# Pairing a strand and covering a helical face on HigA

This site poses two chemical problems at once. One part is an extended strand rich in polar residues, whose backbone offers hydrogen bonds. Beside it lies a helical face where charged side chains mingle with hydrophobic ones. A binder must replace the water around both with something at least as agreeable.

The target is a HigA family addiction module antidote protein from a Chloroflexota bacterium, and the binder is a 91-residue miniprotein with one strand and four helices. All structures, and every judgement that binding rises, falls or holds, are computed rather than measured.

Target sequence: MATKQQIETDALIPPGEHLREELEARGLTQKELARRMGRPPQVVSEICRGKREITADIALDLERALETPAYIWMNLESQYQLRLARQRRQLSATG

Starting binder: SEIITITTKGIKKFAKENGLDPKVAKDVLKGVPKLEVIQQYIEVNSLKKAKKWLEKQKKKQANRPKKIKELFNFLFKIVDKELEEKIKELQ

Co-folded model of the target and the binder:
Amino acid sequence: MATKQQIETDALIPPGEHLREELEARGLTQKELARRMGRPPQVVSEICRGKREITADIALDLERALETPAYIWMNLESQYQLRLARQRRQLSATG
Amino acid sequence: SEIITITTKGIKKFAKENGLDPKVAKDVLKGVPKLEVIQQYIEVNSLKKAKKWLEKQKKKQANRPKKIKELFNFLFKIVDKELEEKIKELQ
Repeated sequence: MATKQQIETDALIPPGEHLREELEARGLTQKELARRMGRPPQVVSEICRGKREITADIALDLERALETPAYIWMNLESQYQLRLARQRRQLSATG
Repeated sequence: SEIITITTKGIKKFAKENGLDPKVAKDVLKGVPKLEVIQQYIEVNSLKKAKKWLEKQKKKQANRPKKIKELFNFLFKIVDKELEEKIKELQ
């Protein structure tokens, strides 16, 4: 089999960091993104600050607004949540 | 397939062993997850975005200390190869 090399990390980076980079690269404000999504601006700001999870419905809105596949947003969120949970369990295991 | 794992502990140890300050280690930790994202873009055939974000990372890491550049060049080689192979598959 041809070998495909997958890069993995345990770095704890919220999906909102990628979203902020998309906005910067496109020259979009959070307010304009929220309008494109049909969501209140507070939803976008909370995601960018790592205070709100990206749900499937939000991922679909992001796909429509940014042309980034919804699958990407769902993977970023699930990876973040899994890594966060592992970190918390490691801290509890030392008690 | 083969998995190349870059851990937070490994990066902090690498930075200490090479006399690099904590800000450099922090920046490395932010750059590696972006390569994960780029590989996801390649996987779903979002190749224009993959290429755009890969070039952005190459520019960002170009001015890093030698040992950090070597690490990222190794990782970029992996992602470049994957992107090249996906482009050939779609032709």

Each trial mutates the baseline, meaning the best design so far, and is compared with it. Mutated residues always belong to the binder.

## The paired strands and their surroundings

Q: What's the verdict on threonine in place of Ile3?

A: Unfavourable, with much weaker predicted binding. Ile3, on the binder's strand, rests against the target's Glu8. Threonine is smaller and more polar, so it may cover that side chain less well, but the variant cannot be placed reliably enough to tell.

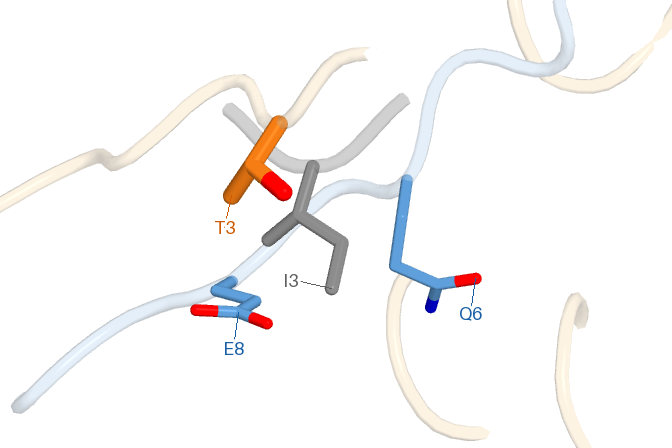
Threonine in place of Ile3 near target Gln6 and Glu8, with the old side chain gray, the new one orange and target residues blue. Only one of the repeated predictions is pictured each time, with dashes for its possible hydrogen bonds; a bond that most other predictions lack is treated as absent in the text.

Q: How would you describe the impact of methionine in place of Ile6, phenylalanine in place of Leu29 and glutamate in place of Gln39?

A: Strongly negative, by prediction, with no dependable bound structure. In the baseline, Ile6 bonds through its backbone to target Glu8 and Thr9. On helix 2, Leu29 grazes target Ala11, and Gln39 hydrogen-bonds to the target backbone at Gln5 and Ile7. Glutamate cannot donate hydrogen bonds as glutamine does, though any of these mutations could be responsible.

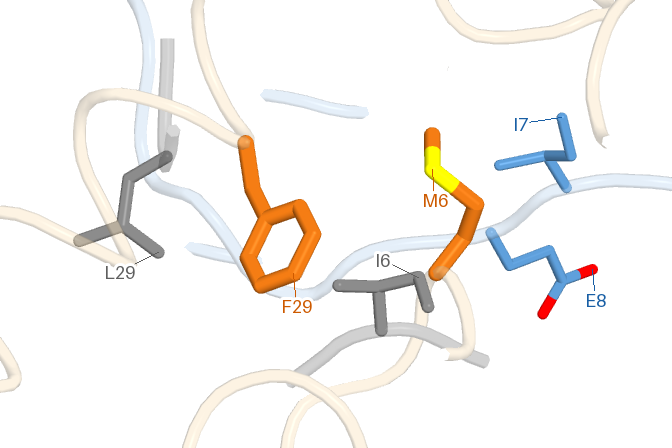
Methionine in place of Ile6 and phenylalanine in place of Leu29, laid onto the baseline pose with target Ile7 and Glu8.

Q: If we put glutamine in place of Glu36, do we lose affinity?

A: No, predicted affinity is about the same, and the baseline stands. Glu36, on helix 2, forms a salt bridge with target Arg83 and bonds to the backbone of target Thr9. Glutamine instead hydrogen-bonds to Arg83 and the backbone of target Ile7, suggesting that the charge is dispensable.

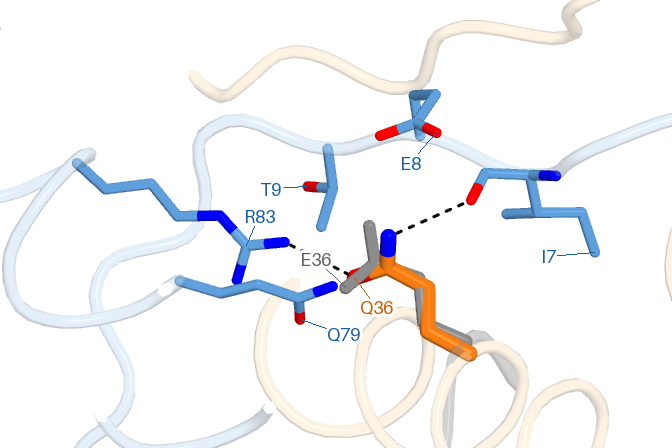
Glutamine in place of Glu36, with target Ile7, Thr9 and Arg83.

Q: What's the verdict on phenylalanine in place of Ile3, proline in place of Leu29 and asparagine in place of Lys56?

A: Very unfavourable in the prediction, which finds no convincing fit. Phenylalanine may be too bulky where Ile3 meets target Glu8, and proline may disrupt helix 2. Lys56, on helix 3, has no lasting target contact to lose. The effects cannot be separated.

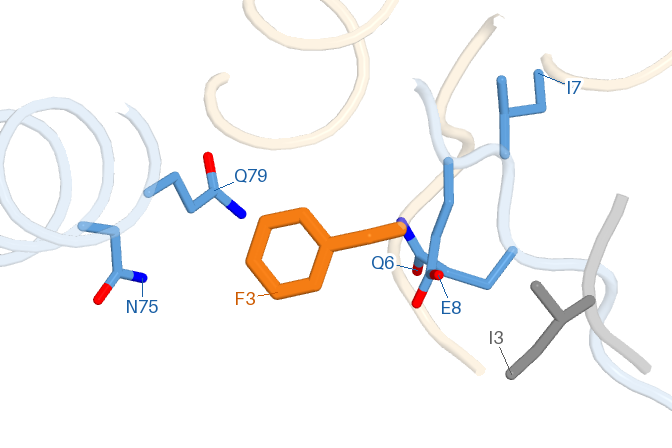
Phenylalanine in place of Ile3, laid onto the baseline pose near target Gln6, Ile7 and Glu8.

Q: How would you describe the impact of glutamate in place of Ile4?

A: Severely negative, as computed, leaving the binder's position uncertain. Ile4 pairs backbone to backbone with target Gln6 and Glu8. Glutamate has the same backbone atoms, but it favours strands less and might be repelled by Glu8.

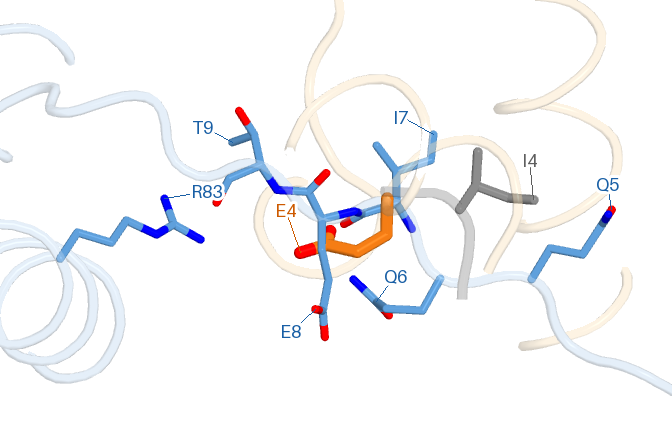
Glutamate in place of Ile4, laid onto the baseline pose beside target Gln6 and Glu8.

Q: If we put asparagine in place of Glu2, do we lose affinity?

A: No, we gain predicted affinity, and Asn2 joins the baseline. Backbone pairing with target Lys4 and Gln6 survives, while glutamate's hydrogen bond to target Gln5 goes. Binder Thr7 now meets target Asp10, but some contacts with target Glu8 and Thr9 disappear. This exchange does not clearly explain the gain.

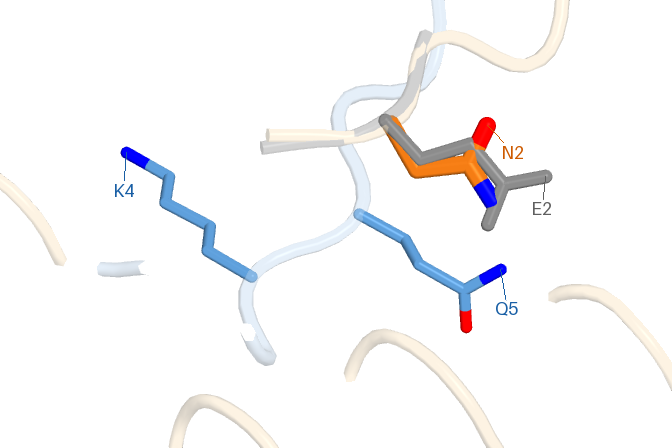
Asparagine in place of Glu2, with target Lys4 and Gln5.

Q: What's the verdict on tryptophan in place of Asn2, histidine in place of Ile4 and tyrosine in place of Leu75?

A: Unfavourable: modelled binding is far weaker, and no reliable complex emerges. Asn2 and Ile4 pair with the target's strand, while Leu75 reaches from helix 4 to target Ile7. Aromatic rings may crowd this region, but none can be blamed individually.

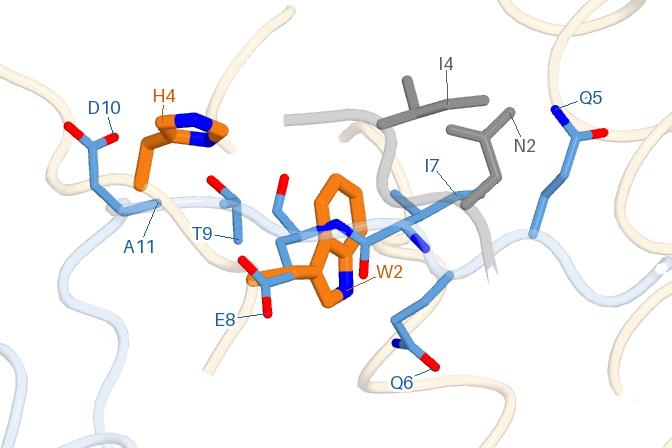
Tryptophan in place of Asn2 and histidine in place of Ile4, laid onto the baseline pose along target Gln5 to Ala11.

## The helical face

Q: How would you describe the impact of arginine in place of Lys56?

A: Negligible, the prediction suggests, so lysine stays. Lys56 only brushes target Glu21 and Ala25, whereas arginine forms a salt bridge with target Glu24. A charge pair at the rim may earn little because water already satisfies both partners.

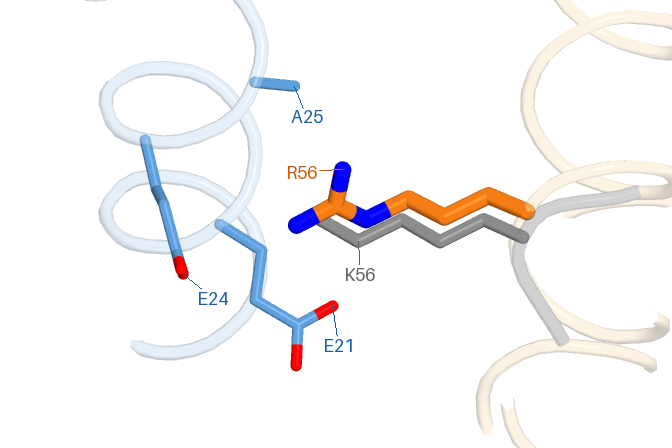
Arginine in place of Lys56, with target Glu21, Glu24 and Ala25.

Q: If we put valine in place of Pro33, do we lose affinity?

A: Yes, predicted affinity falls. Pro33, in helix 2, sits against target Thr9 and Ile13, whereas valine meets target His18. Binder Lys26, Leu29 and Lys30 gain contacts, but binder Val37 loses His18 and binder Gln40 loses its bond to target Gln79. The helix may settle differently, at a net cost in this baseline.

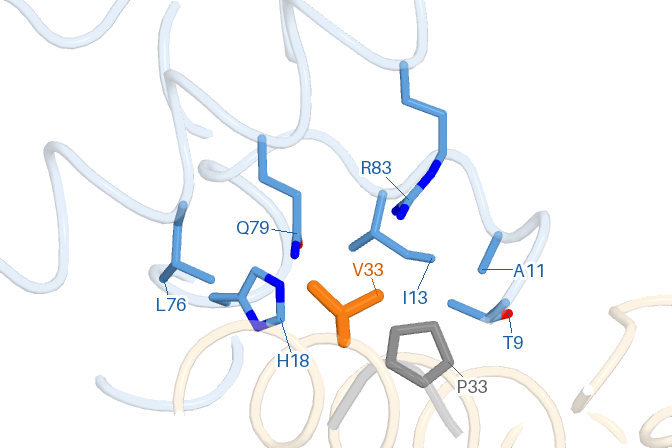
Valine in place of Pro33, with target Thr9, Ile13, His18 and Gln79.

Q: What's the verdict on arginine in place of Lys34?

A: Unfavourable, with a large drop in predicted binding. Lys34, on helix 2, lies along target Glu21 and forms a salt bridge with it. Arginine keeps the charge but loses the bridge, only skimming target Ile13, His18 and Leu76. Binder Gln39 also loses its bonds to the target backbone. The broader tip probably fits poorly.

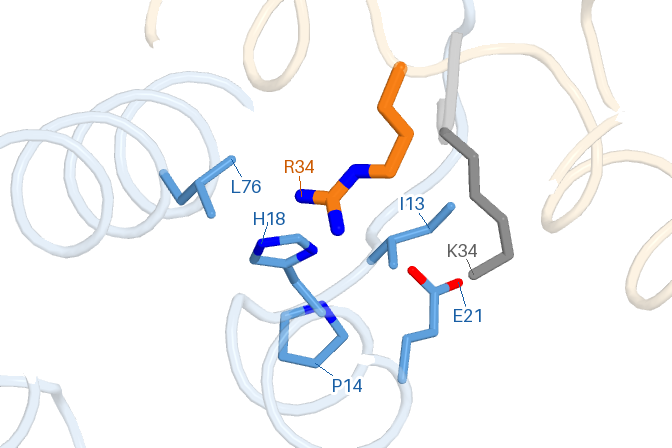
Arginine in place of Lys34, with target Ile13, His18, Glu21 and Leu76.

Q: How would you describe the impact of leucine in place of Gln40, phenylalanine in place of Lys52 and arginine in place of Lys69?

A: Positive, by prediction, and all three enter the baseline. On helix 2, Leu40 trades a hydrogen bond to target Gln79 for packing against target Ile72 and Asn75. On helix 3, Phe52 covers target Ala25, where lysine had no steady partner. Position 69, on helix 4, stays out of contact. Added hydrophobic burial plausibly helps, though no mutation is tested alone.

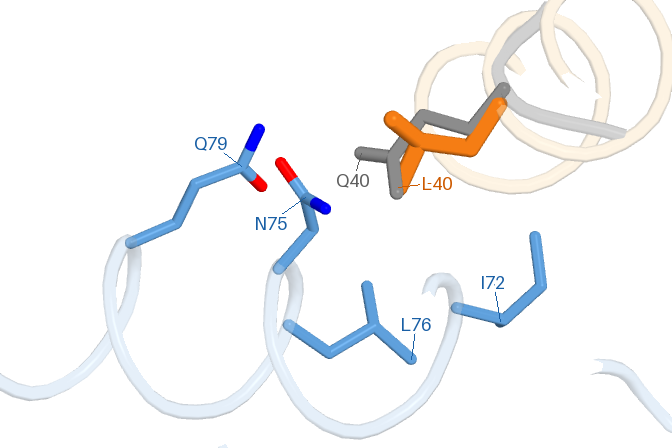
Leucine in place of Gln40, with target Ile72, Asn75 and Gln79.

## Across the strand and helix 2

Q: If we put histidine in place of Asn2, do we lose affinity?

A: Yes, computed affinity falls sharply. Histidine keeps the backbone pairing with target Gln6 but loses that with target Lys4, and binder Thr5 lets go of target Glu8. The ring may loosen the end of the strand.

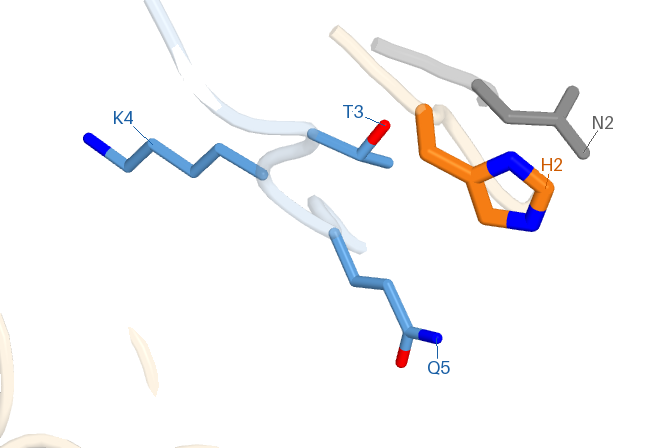
Histidine in place of Asn2, with target Thr3, Lys4 and Gln5.

Q: What's the verdict on valine in place of Ile4?

A: Neutral. Predicted binding is essentially unchanged, and isoleucine stays. Valine preserves the backbone bonds to target Gln6 and Glu8. Unlike glutamate, it is hydrophobic and branches next to the backbone, which probably keeps the strand in shape.

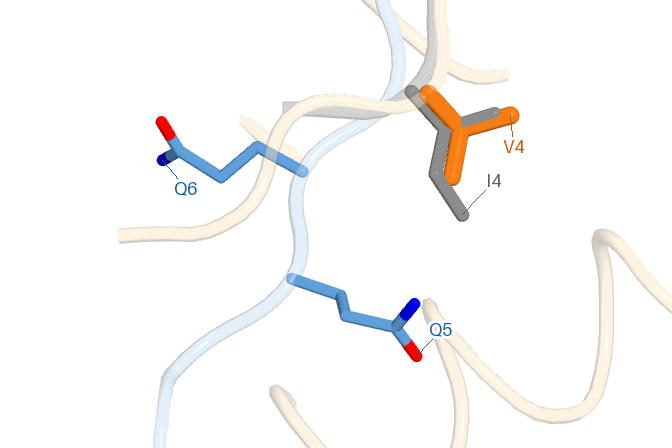
Valine in place of Ile4, with target Gln5 and Gln6.

Q: How would you describe the impact of threonine in place of Ile3, arginine in place of Thr5 and threonine in place of Val37?

A: Strongly negative, as modelled. On the strand, Thr3 still touches target Glu8, and Arg5 replaces a hydrogen bond to it with a salt bridge. On helix 2, position 37 shifts from target His18 and Leu76 to target Ile72. Binder Tyr41 also loses His18, and binder Asn2 loses target Lys4. Thr3 is a suspect, given its earlier result alone.

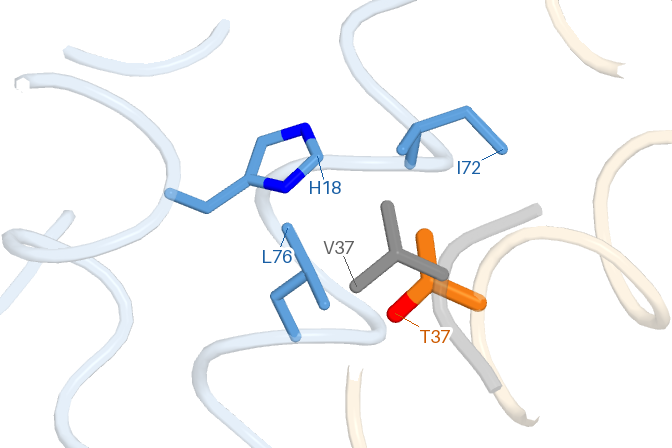
Threonine in place of Val37, with target His18, Ile72 and Leu76.

Q: If we put asparagine in place of Lys34, tyrosine in place of Leu40 and glutamine in place of Tyr41, do we lose affinity?

A: Yes, expected affinity falls a long way. Asn34 cannot make the salt bridge to target Glu21, and Tyr40 loses close packing with target Ile72 and Asn75. Gln41 keeps Ile72 but gives up target His18 and Thr68. Each loss along helix 2 could contribute.

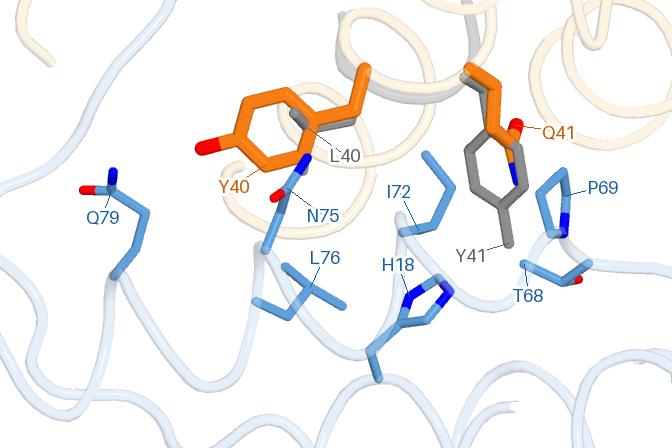
Tyrosine in place of Leu40 and glutamine in place of Tyr41, with target His18, Thr68, Ile72 and Asn75.

Q: What's the verdict on aspartate in place of Glu36?

A: Unfavourable, with weaker predicted binding. Aspartate keeps the salt bridge to target Arg83 but loses the contacts with target Glu8 and Thr9. Since glutamine is tolerated, reaching the target's strand seems to matter more than charge.

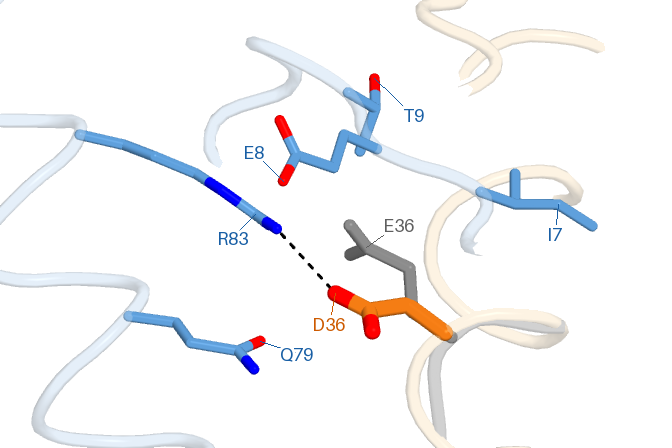
Aspartate in place of Glu36, with target Glu8, Thr9 and Arg83.

Q: How would you describe the impact of valine in place of Pro33 on the present baseline?

A: Positive, the prediction says, and Val33 is carried forward. Proline touches target Thr9, Ala11 and Ile13, and valine now keeps Ile13 rather than moving to target His18. Binder Leu29 gains Ala11, while binder Lys30 gains Ile13 and a salt bridge to target Glu17. The same mutation hurt before Leu40, Phe52 and Arg69 arrived, so that group may change how the helix settles.

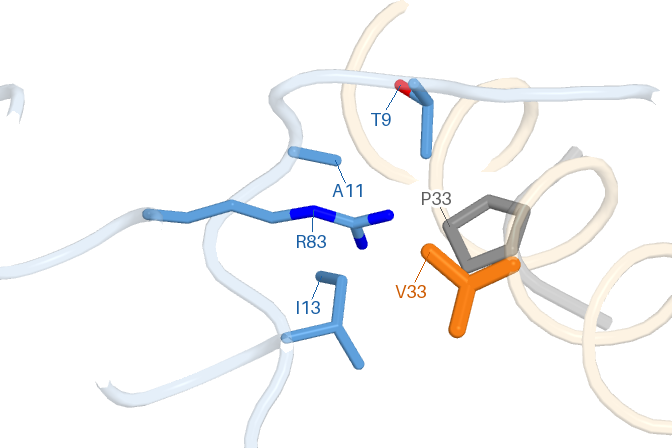
Valine in place of Pro33, with target Thr9, Ala11 and Ile13.

Q: If we put valine in place of both Ile4 and Ile6, and threonine in place of Val37, do we lose affinity?

A: No, modelled affinity is roughly kept, and the baseline stands. Both valines preserve the backbone bonds to the target's strand. Threonine, similar in shape to valine, holds target His18 and Leu76 this time.

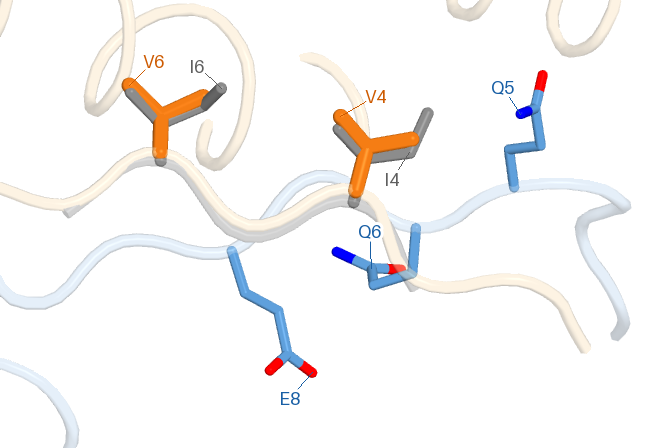
Valine in place of Ile4 and Ile6, with target Gln5, Gln6 and Glu8.

Q: What's the verdict on arginine in place of Thr5?

A: Neutral. Predicted binding hardly moves, so threonine stays. A glancing contact with target Glu8 becomes a salt bridge, with no evident benefit. With Arg5 and Thr37 each tolerated here, Thr3 looks the likelier cause of their earlier joint loss, although the baseline has changed.

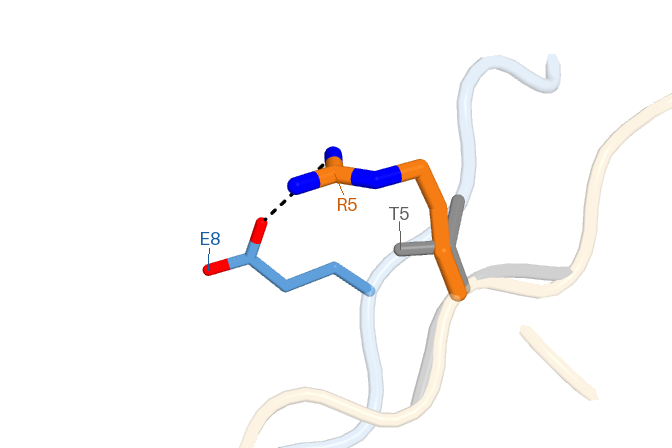
Arginine in place of Thr5, with target Glu8.

## The whole interface

The best design carries Asn2, Val33, Leu40, Phe52 and Arg69. It is predicted to bind far better than the starting design, with a confidently modelled interface.

Final binder: SNIITITTKGIKKFAKENGLDPKVAKDVLKGVVKLEVIQLYIEVNSLKKAKFWLEKQKKKQANRPKKIRELFNFLFKIVDKELEEKIKELQ

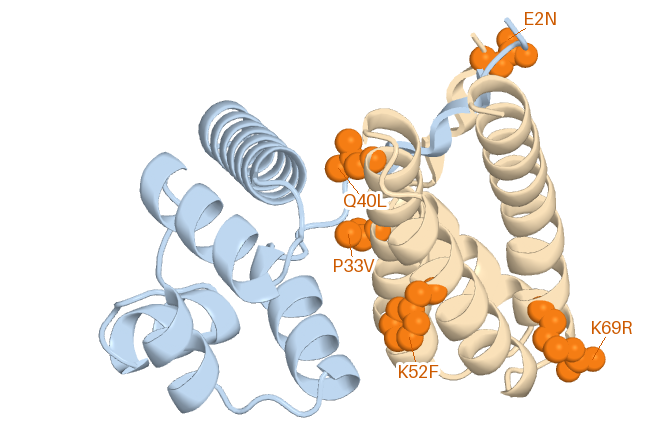
The final complex, with the target pale blue, the binder pale orange and side chains that differ from the start as orange spheres.

Along the target's strand, the predictions favour backbone pairing from binder positions 2, 4 and 6 to target Lys4, Gln6 and Glu8. They prefer asparagine at 2 and isoleucine at 3, and accept isoleucine or valine at 4 and 6. Binder Leu35, Gln39 and Leu75 gather around target Ile7, and binder position 36 appears to need the length of glutamate or glutamine to reach both that strand and target Arg83.

On the helical face, they favour binder Lys34 against target Glu21, a small branched residue at 37 against target His18 and Leu76, and binder Tyr41 and Trp53 around His18. Binder Leu40 and Phe52 add hydrophobic cover as part of a favourable group, and Val33 helps only with that group present.

The predictions argue against histidine at binder position 2, threonine at 3, glutamate at 4, arginine at 34 and aspartate at 36. Extra salt bridges from positions 5 and 56 bring no clear computed gain, so side-chain shape and reach look like better guides here than charge alone.